# Reading an Interface: Substitutions in a Three-Helix Minibinder

The binder covers a mixed surface. One part is greasy, built from aromatic and aliphatic side chains with a proline beside them. Another part is acidic, with glutamates and an aspartate, and a lysine stands close by. A good binder has to serve both.

The target is Xenopus interleukin-18-binding protein, isoform X1; proteins of this family capture the cytokine interleukin-18. The binder is a 69-residue minibinder. All structures and outcomes here come from computation: none of these proteins has been made, and every effect on binding is a prediction.

Target sequence: MPSRLSQPGQGILGTFSLFYLLLTQCCSVSHGKAVIRRPKIISPKDNAAIAAQGSGCTITCVARSSWPDFHIVYWLADNNFIEDKFPDGRVWEEPERQSAGQTTEKSLVFSSVEEKDFSVRFCCVVQDPSGADIRNISLQRGPQVLTSPPERSHQETPQPSSSDTRT

Starting binder sequence: MSLRRIIHRILRAILTALMQYFLSRKARASDDAPSPNLTPEQRAERRAIRRAAFALYEAKQALDEEEEQ

Computed backbone of the complex, before any changes:
Amino acid sequence: MPSRLSQPGQGILGTFSLFYLLLTQCCSVSHGKAVIRRPKIISPKDNAAIAAQGSGCTITCVARSSWPDFHIVYWLADNNFIEDKFPDGRVWEEPERQSAGQTTEKSLVFSSVEEKDFSVRFCCVVQDPSGADIRNISLQRGPQVLTSPPERSHQETPQPSSSDTRT
Amino acid sequence: MSLRRIIHRILRAILTALMQYFLSRKARASDDAPSPNLTPEQRAERRAIRRAAFALYEAKQALDEEEEQ
Repeated sequence: MPSRLSQPGQGILGTFSLFYLLLTQCCSVSHGKAVIRRPKIISPKDNAAIAAQGSGCTITCVARSSWPDFHIVYWLADNNFIEDKFPDGRVWEEPERQSAGQTTEKSLVFSSVEEKDFSVRFCCVVQDPSGADIRNISLQRGPQVLTSPPERSHQETPQPSSSDTRT
Repeated sequence: MSLRRIIHRILRAILTALMQYFLSRKARASDDAPSPNLTPEQRAERRAIRRAAFALYEAKQALDEEEEQ
């Protein structure tokens, strides 16, 4: 037992785990992947999201990754993590949600939009072992408040009513 | 294959494996809860994972730029 393993000076566990991962990358390159594509943010398509001061808001980032178990999607505000920029919890991230087509959704939620939020540069980041993609988003003032659309029609089995009495 | 290409290939594989390692911890640790529901330990771990992933991405970009030259 003469050798001590390289010590984890950086908090990274076990050189043996790293060697195992390296070997699997070298040896099973063709089985685990066909053509590895860099991750891509699909939505939002514009650089902006509409919001009204005093109202709640949700912005959803949709990203594609070829790595179903090894990807991350998150938001930044002025190059800070959301919990650091908004320590009072007025703005937070929801958990990732997986969707069809190797896509992941990550929502940024405002309990209430404040005037200072309109000057913040938000961005969505997706990363996986193949790379990253970044999309800059800014808030823009809407002319008026709109409710989030999914029409909540639990009871609308067959038509006939075309208009809902709720927004 | 030149020695330089072999070294870049090895370095790229190391960065990829480190990324997989850190992202596997994300899937088990804290990304299943909204930010306000995380304990301070979970928040610190989430922050560390995101910082590590971003640093690995930057390192891989720098390696790719060096190879293009």

On the target, the greasy part includes W67, F70, I72, Y74, F81, W92 and P129, with L21 and L22 in a helix near the N-terminus. The acidic part includes E83, D84, E93 and E96, and the lysine is K106.

On the starting binder, helix 1 lies along the target's leucines and reaches W67, F70 and P129. Helix 2 and the loop after it approach H71, W92, E93, P95 and E96. Helix 3 sets a row of arginines against the acidic part, then continues past Q127 to P129, G131 and A132. The starting binder is the first parent sequence, and each trial is compared with the parent sequence of the moment.

## Trial 1: A17E

Binder A17 sits in helix 1, a small side chain packed against target L21 and L22. The substitution puts a longer, negatively charged glutamate among those leucines.

The variant comes out level with the parent sequence in the prediction, so the parent stays. E17 still packs against L21 but no longer against L22, and the hydrogen bond from binder Q20 to target Q25 disappears. Neither loss seems to cost much, perhaps because this stretch of helix 1 contributes little.

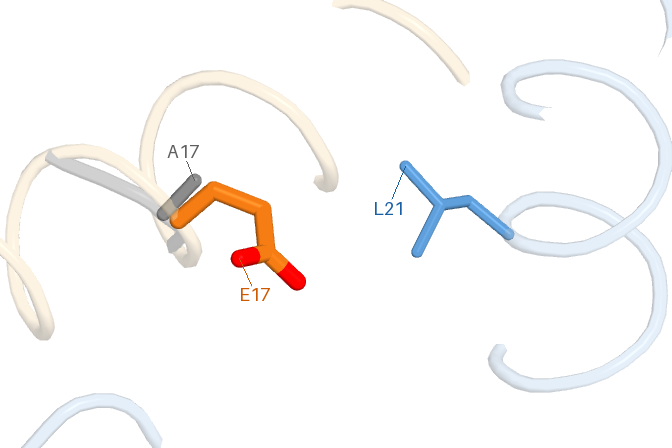
A17E, with the old side chain in gray, the new one in orange and target residue L21 in blue; the old binder is laid onto the new pose. Throughout, dashed lines are the polar contacts of just the one model drawn; some don't hold up in repeat predictions, and the text doesn't count them.

## Trial 2: Y57F

Binder Y57, in helix 3, packs against target G131 and A132. Phenylalanine keeps the aromatic ring and removes only the hydroxyl group, so this trial asks what that one group is worth.

The prediction puts Y57F behind, and the parent sequence is unchanged. F57 still packs against A132 but loses G131. The likely reason is the missing hydroxyl, the only difference between the two side chains.

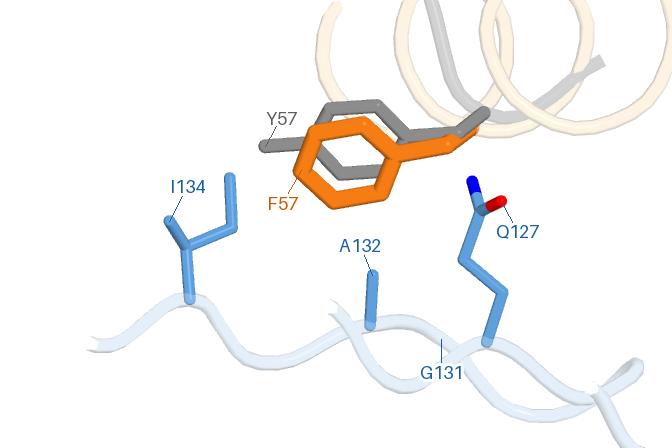
Y57F in close-up, with target residues Q127, G131, A132 and I134.

## Trial 3: Y21F + A53R

Two substitutions arrive together. Binder Y21, in helix 1, only grazes target L21. Binder A53, in helix 3, uses its backbone to hydrogen-bond target Q127; arginine would add a long, charged side chain there.

The pair comes out far behind, and the parent sequence stays. The model settles on no reliable placement for this variant, so its new contacts cannot be read. Arginine's bulk at position 53 is a plausible cause, but the pair does not separate the two changes.

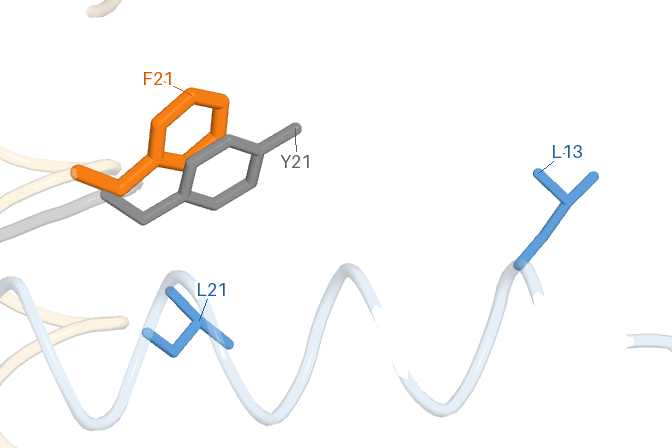
Y21F in close-up, with target residues L13 and L21.

## Trial 4: I14M + A53Y

Binder I14, in helix 1, packs against target L22, and methionine would keep that position greasy. At A53, whose backbone bonds to Q127, the newcomer is now a large aromatic tyrosine.

Again the variant comes out far behind, and the parent sequence is kept. Again no trustworthy pose emerges, so the contacts explain nothing directly. Both pairs that enlarge position 53 have now failed in the prediction, which hints at limited room there.

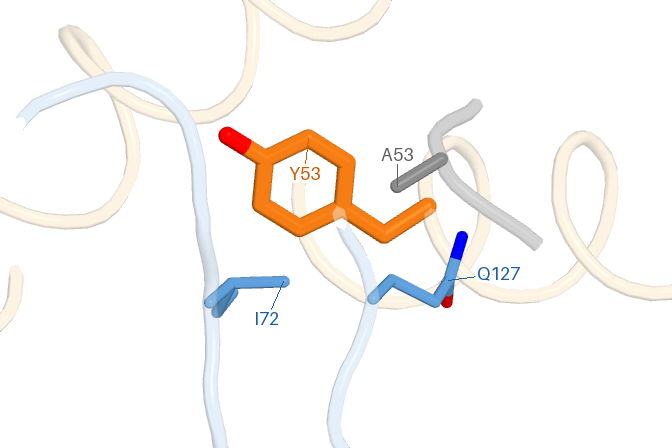
A53Y in close-up, with target residues I72 and Q127.

## Trial 5: R47M + K60Y

Both residues are in helix 3. Binder R47 packs against target F81 and forms a salt bridge with D84. Binder K60 hydrogen-bonds the backbone of P129. Methionine gives up the charge at 47; tyrosine at 60 swaps a charged chain for an aromatic one.

The prediction places the pair behind, and the parent sequence stays. M47 still packs against F81, but the salt bridge is gone, while Y60 keeps the bond to P129's backbone. Losing a positive charge beside an acidic residue is the likelier problem, though K60Y was never tested alone. Some contacts of helix 1 with the target also vanish.

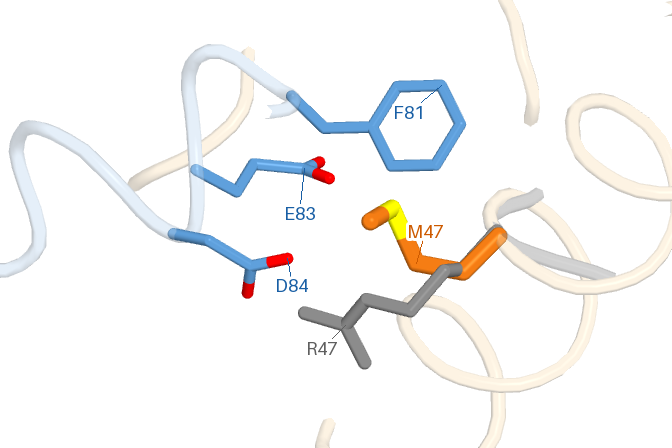
R47M in close-up, with target residues F81, E83 and D84.

## Trial 6: R50F + K60T

Binder R50, in helix 3, packs against target Y74 and F81 and pairs with E93, although K106, also positive, is near. Phenylalanine offers a ring and no charge. K60, bonded to the backbone of P129, becomes the much shorter threonine.

This pair, too, comes out behind, and the parent sequence does not change. F50 packs well, against I72, Y74 and F81, but cannot pair with E93. T60 has no lasting contact with the target. The loss of either polar link could explain the result; the trial cannot say which matters more.

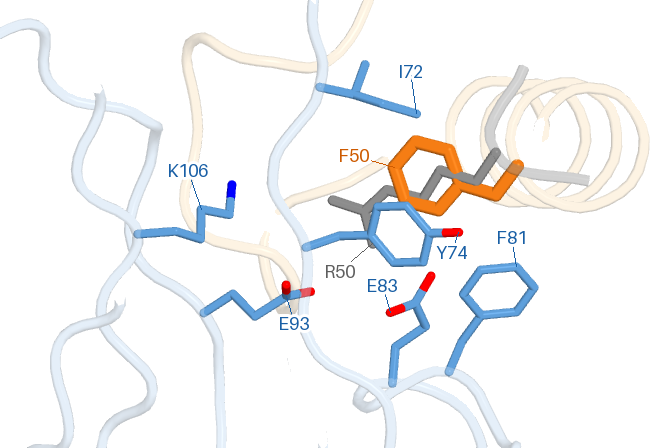
R50F in close-up, with target residues I72, Y74, F81, E83, E93 and K106.

## Trial 7: Q20M

Binder Q20, in helix 1, packs against target W67, F70 and P129 and hydrogen-bonds Q25. Methionine is similar in length but greasy, so it can pack but cannot form that bond. Which matters more here, the bond or the match with the greasy neighbors?

Q20M comes out far ahead in the prediction and becomes the new parent sequence. M20 keeps all three packing contacts and gives up only the bond to Q25. A greasy side chain probably suits two aromatic rings and a proline better than a polar one does.

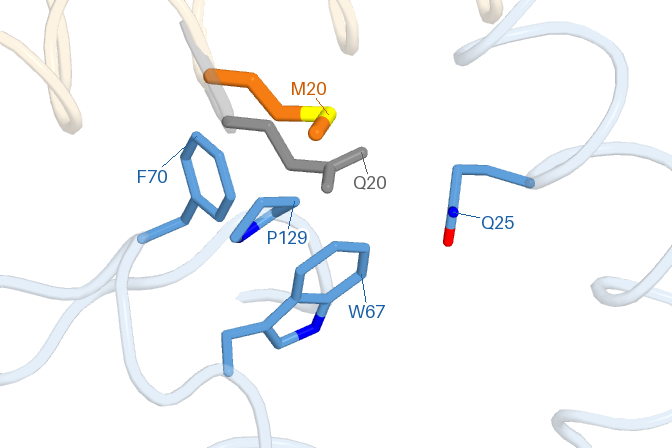
Q20M in close-up, with target residues Q25, W67, F70 and P129.

## Trial 8: H8Y + K26E

Binder H8, in helix 1, has no lasting contact with the target. Binder K26, in helix 2, has several: it hydrogen-bonds the backbone of H71, packs against I72 and forms a salt bridge with E96. Glutamate reverses its charge.

The pair comes out ahead, and both substitutions join Q20M in the parent sequence. Neither Y8 nor E26 holds a steady target contact. Instead, binder R28 now bonds to the backbone of H71 and packs against I72, taking over part of K26's role. That offsets some of the loss, but the contacts do not explain the gain, nor show which substitution brings it.

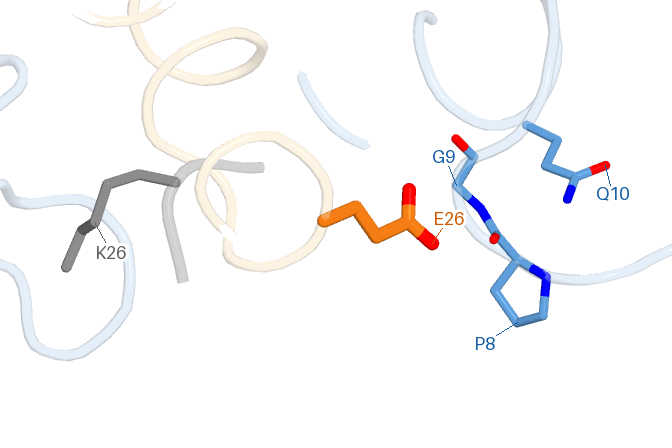
K26E in close-up, with target residues P8, G9 and Q10 and the old binder laid onto the new pose.

## Trial 9: A17E

The first substitution returns on a different parent sequence. Binder A17 now has no steady contact with the target, so glutamate has nothing to displace.

The outcome is level with the parent sequence once more, and A17 stays. E17 packs against target L21, and binder I10 gains a contact with L22. These small additions leave the prediction essentially unmoved, as if this position tolerates either side chain.

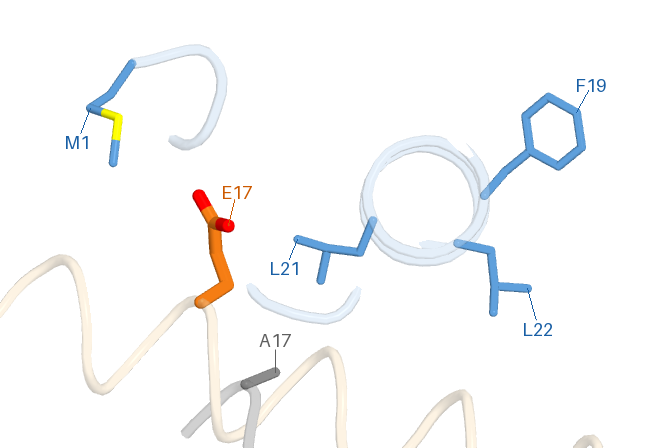
A17E on the later parent sequence, with target residues M1, F19, L21 and L22.

## Trial 10: R25K + A53D

Binder R25, in helix 2, barely meets target D69, and lysine keeps its positive charge. Binder A53, whose backbone bonds to Q127, receives aspartate, smaller than the earlier arginine and tyrosine but negatively charged.

The prediction puts this variant far behind, and the parent sequence holds. D53 even keeps the backbone bond to Q127, while neighboring F54 loses its own. All three replacements at 53 are larger than alanine, so tight space remains a fair inference, though each came with a partner.

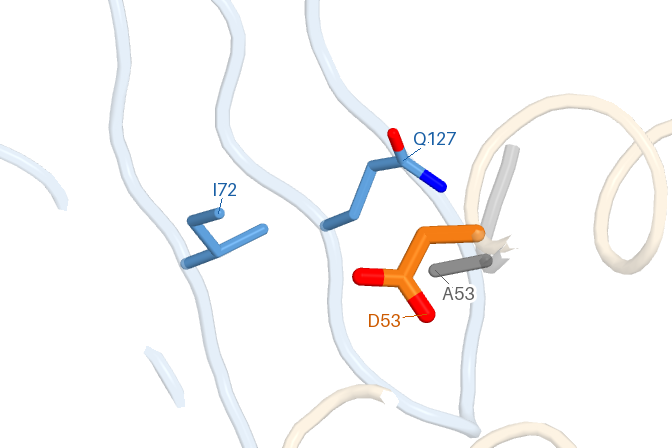
A53D in close-up, with target residues I72 and Q127.

## Trial 11: R51E + Y57T

Binder R51, in helix 3, packs against target F81; glutamate reverses its charge. Y57, packed against G131 and A132, becomes threonine, which has a hydroxyl but no ring.

The pair comes out behind, leaving the parent sequence as it was. E51 still reaches F81, and T57 hydrogen-bonds Q127 but loses both former neighbors. The binder also shifts on the target, and M20 no longer packs against P129. Threonine is probably too small to replace tyrosine's packing, but R51E may share the blame.

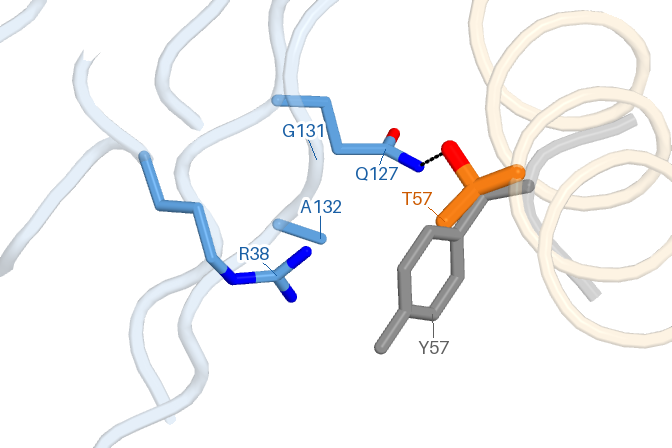
Y57T in close-up, with target residues R38, Q127, G131 and A132.

## Trial 12: R46V + Q61Y

Binder R46, in helix 3, forms salt bridges with target E83 and E93, despite K106 nearby. Valine is short and uncharged. Binder Q61, further along the helix, barely meets R38 and becomes tyrosine.

This variant comes out far behind, and the parent sequence stays. V46 and Y61 both lack steady target contacts, the binder shifts, and R28 loses its hold on H71 and I72. Removing a charge that pairs with two glutamates is the likely main fault, though the substitutions were not separated.

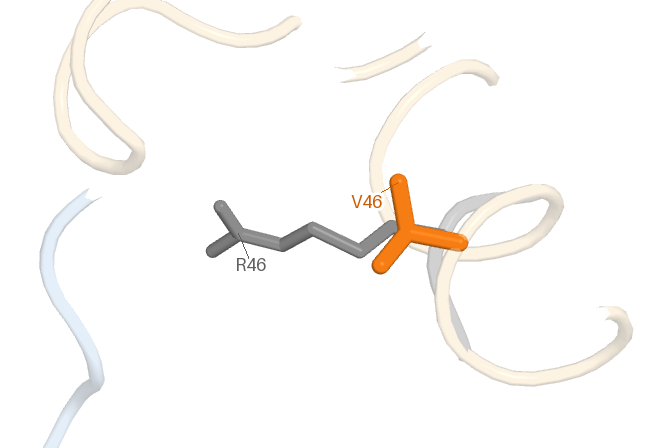
R46V in close-up, with the old binder laid onto the new pose and no target residue near enough to be drawn.

## Trial 13: L23N

Binder L23, at the end of helix 1, packs against target F70, I72, Q127 and D128. Asparagine is close to leucine in size but polar. It could bond where leucine can only pack.

L23N comes out far behind, and the parent sequence is retained. N23 does hydrogen-bond the backbone of F70 and still touches F70 and I72, but it loses Q127 and D128. The binder shifts, and R28's contacts with H71 and I72 go too. A polar group probably fits poorly against F70 and I72, and the new bond does not make up for it.

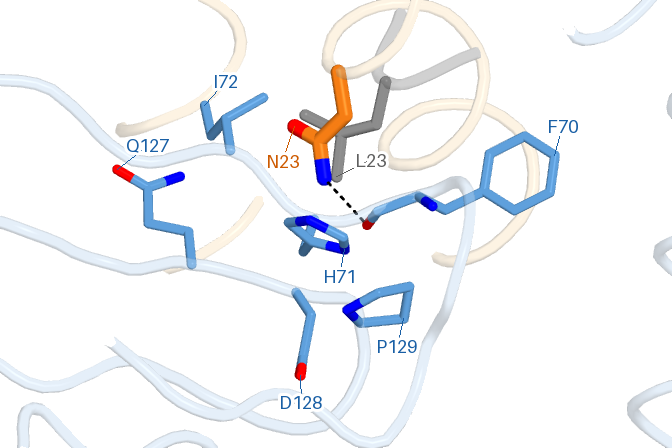
L23N in close-up, with target residues F70, H71, I72, Q127, D128 and P129.

## Trial 14: R50E + Y57I

R50, which packs against target Y74 and F81 and pairs with E93, changes to the opposite charge. Y57, on G131 and A132, becomes isoleucine, greasy but without a ring.

The pair comes out behind, and the parent sequence remains. E50 keeps its packing, and its backbone bonds to Y74, but its side chain can no longer pair with E93. I57 reaches A132 and I134 and misses G131. A negative charge near E93 is a likely handicap, with Y57I a possible contributor.

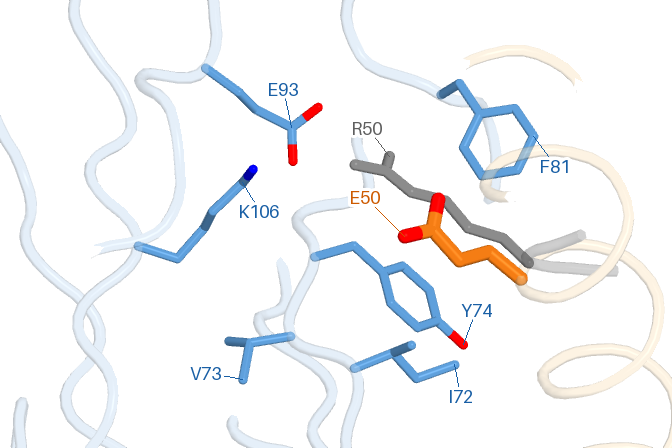
R50E in close-up, with target residues I72, V73, Y74, F81, E93 and K106.

## Trial 15: Y57R + K60H

Y57 now becomes arginine, long and charged. K60, bonded to the backbone of target P129, becomes histidine, which is shorter and aromatic.

The prediction puts the pair far behind, with no change to the parent sequence. R57 packs against Q127, A132 and I134, yet again without G131, and H60 only skims P129, S130 and G131. The binder shifts, M20 leaves W67, and L23 leaves F70. Histidine may be too short to keep lysine's bond, but the two effects cannot be divided.

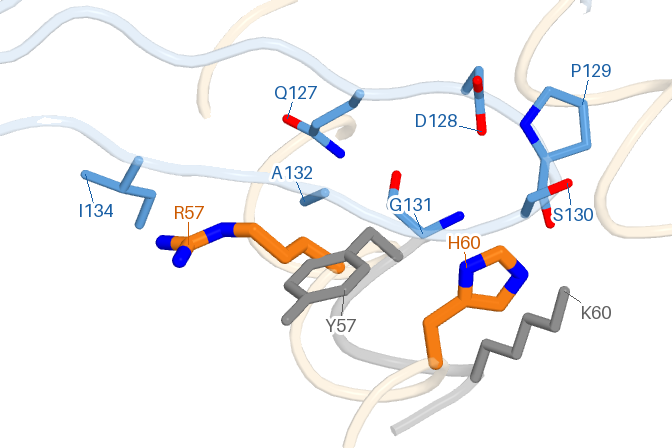
Y57R and K60H in close-up, with target residues Q127, D128, P129, S130, G131, A132 and I134.

## Trial 16: P36K + E67Y

Binder P36, in the loop before helix 3, packs against target W92. Lysine is longer, flexible and positively charged. Binder E67, near the far end of helix 3, has no steady target contact and becomes tyrosine.

The pair comes out ahead, and both substitutions enter the parent sequence. K36 still packs against W92, and Y67, like E67, stays clear of the target. R50 gains a contact with I72, while binder D31 now lies uncomfortably close to E96, which is also negative. Nothing here clearly accounts for the gain or assigns it to one substitution.

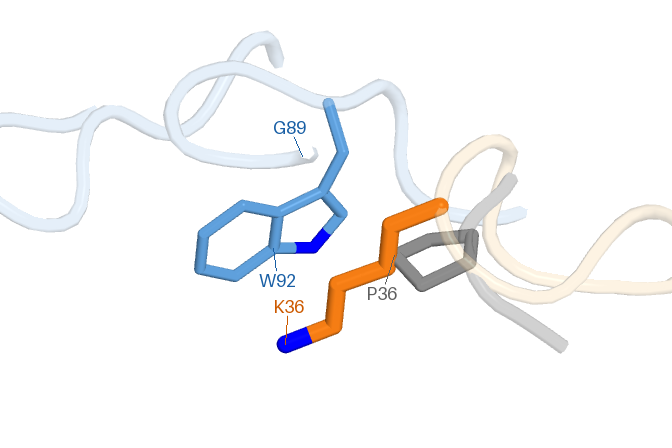
P36K in close-up, with target residues G89 and W92.

## Trial 17: A17E + F54A

A17, now barely in touch with target L21, is tried as glutamate again. Its partner is binder F54 in helix 3, which packs against V125 and I134 while its backbone bonds to Q127. Alanine removes the ring.

The variant comes out behind, so the parent sequence stays. E17 has no steady contact, and A54 only brushes Q127. Since A17E alone was neutral twice, suspicion falls on the lost greasy ring of F54, although F54A was not tried alone.

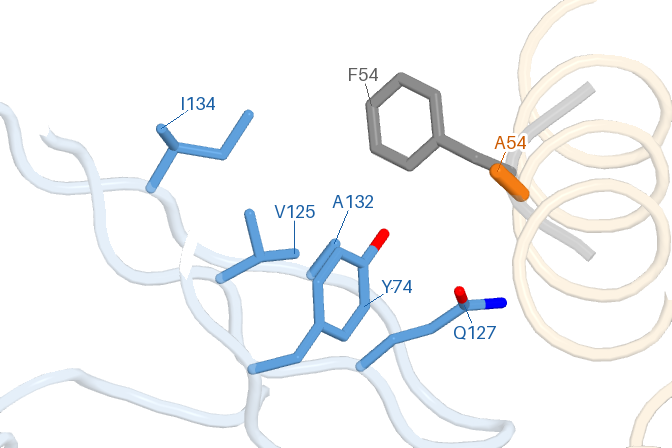
F54A in close-up, with target residues Y74, V125, Q127, A132 and I134.

## Trial 18: D32P + P34L

Both positions lie around the turn between helices 2 and 3. Binder D32 barely meets target P95, and P34 packs against it. One substitution introduces a proline, and the other removes one.

The pair comes out far behind and is not carried forward. Neither P32 nor L34 keeps a steady target contact, the binder shifts, and R28 loses H71, I72 and its salt bridge with E96. Proline restricts the backbone, so moving it may disturb this turn, but the trial cannot say which change does the harm.

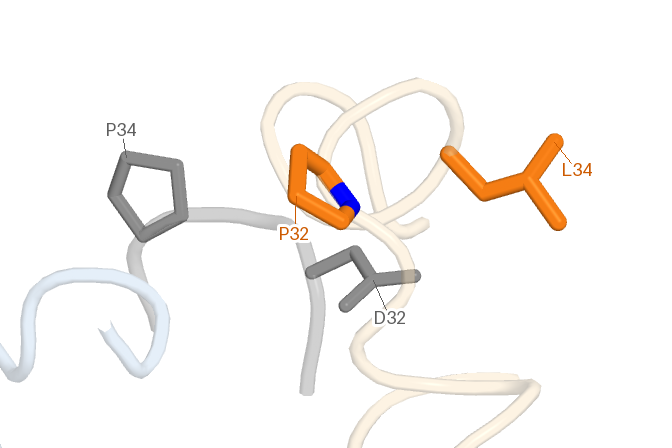
D32P and P34L in close-up, with the old binder laid onto the new pose and no target residue near enough to be drawn.

## The best design

The best design is the parent sequence left by trial 16. It carries H8Y, Q20M, K26E, P36K and E67Y, and comes out far ahead of the starting binder in the prediction.

Final binder sequence: MSLRRIIYRILRAILTALMMYFLSREARASDDAPSKNLTPEQRAERRAIRRAAFALYEAKQALDEEYEQ

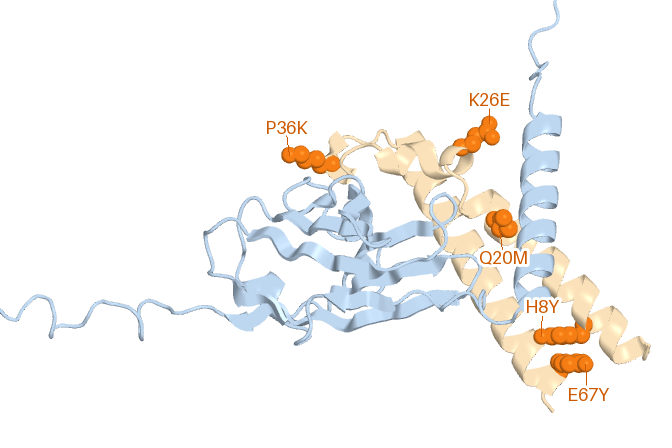
The whole final complex, with the target in pale blue, the binder in pale orange and the side chains that differ from the start as orange spheres.

## What this target wants from a binder

The predictions favor greasy side chains at binder positions 20 and 23, facing target W67, F70, I72 and P129. This is the best-supported lesson, because Q20M and L23N were each tested alone: one gained by losing polarity, the other lost by adding it. F54, against V125 and I134, probably belongs to the same group.

Opposite the acidic part, they favor positive charge. R46, R47 and R50 pair with E83, D84 and E93, and every variant that removed one of these charges came out behind, though always with a partner substitution. Good packing by F50 or M47 did not rescue its variant.

Position 57 favors tyrosine. Phenylalanine alone fell behind, and threonine, isoleucine and arginine did so in pairs; all four lost G131. Position 53 favors small alanine, with the caution that its larger replacements were never tested alone. Lysine at 60 is a reasonable choice for bonding P129's backbone, but its own worth is unproven.

Position 17 appears permissive. In helix 2, R28 can hold H71 and I72 when K26 is gone. The designs to avoid, on these predictions, put polar groups against the greasy center, take positive charge away from the acidic part, or crowd position 53. Changes to the turn at 32 and 34 also call for care.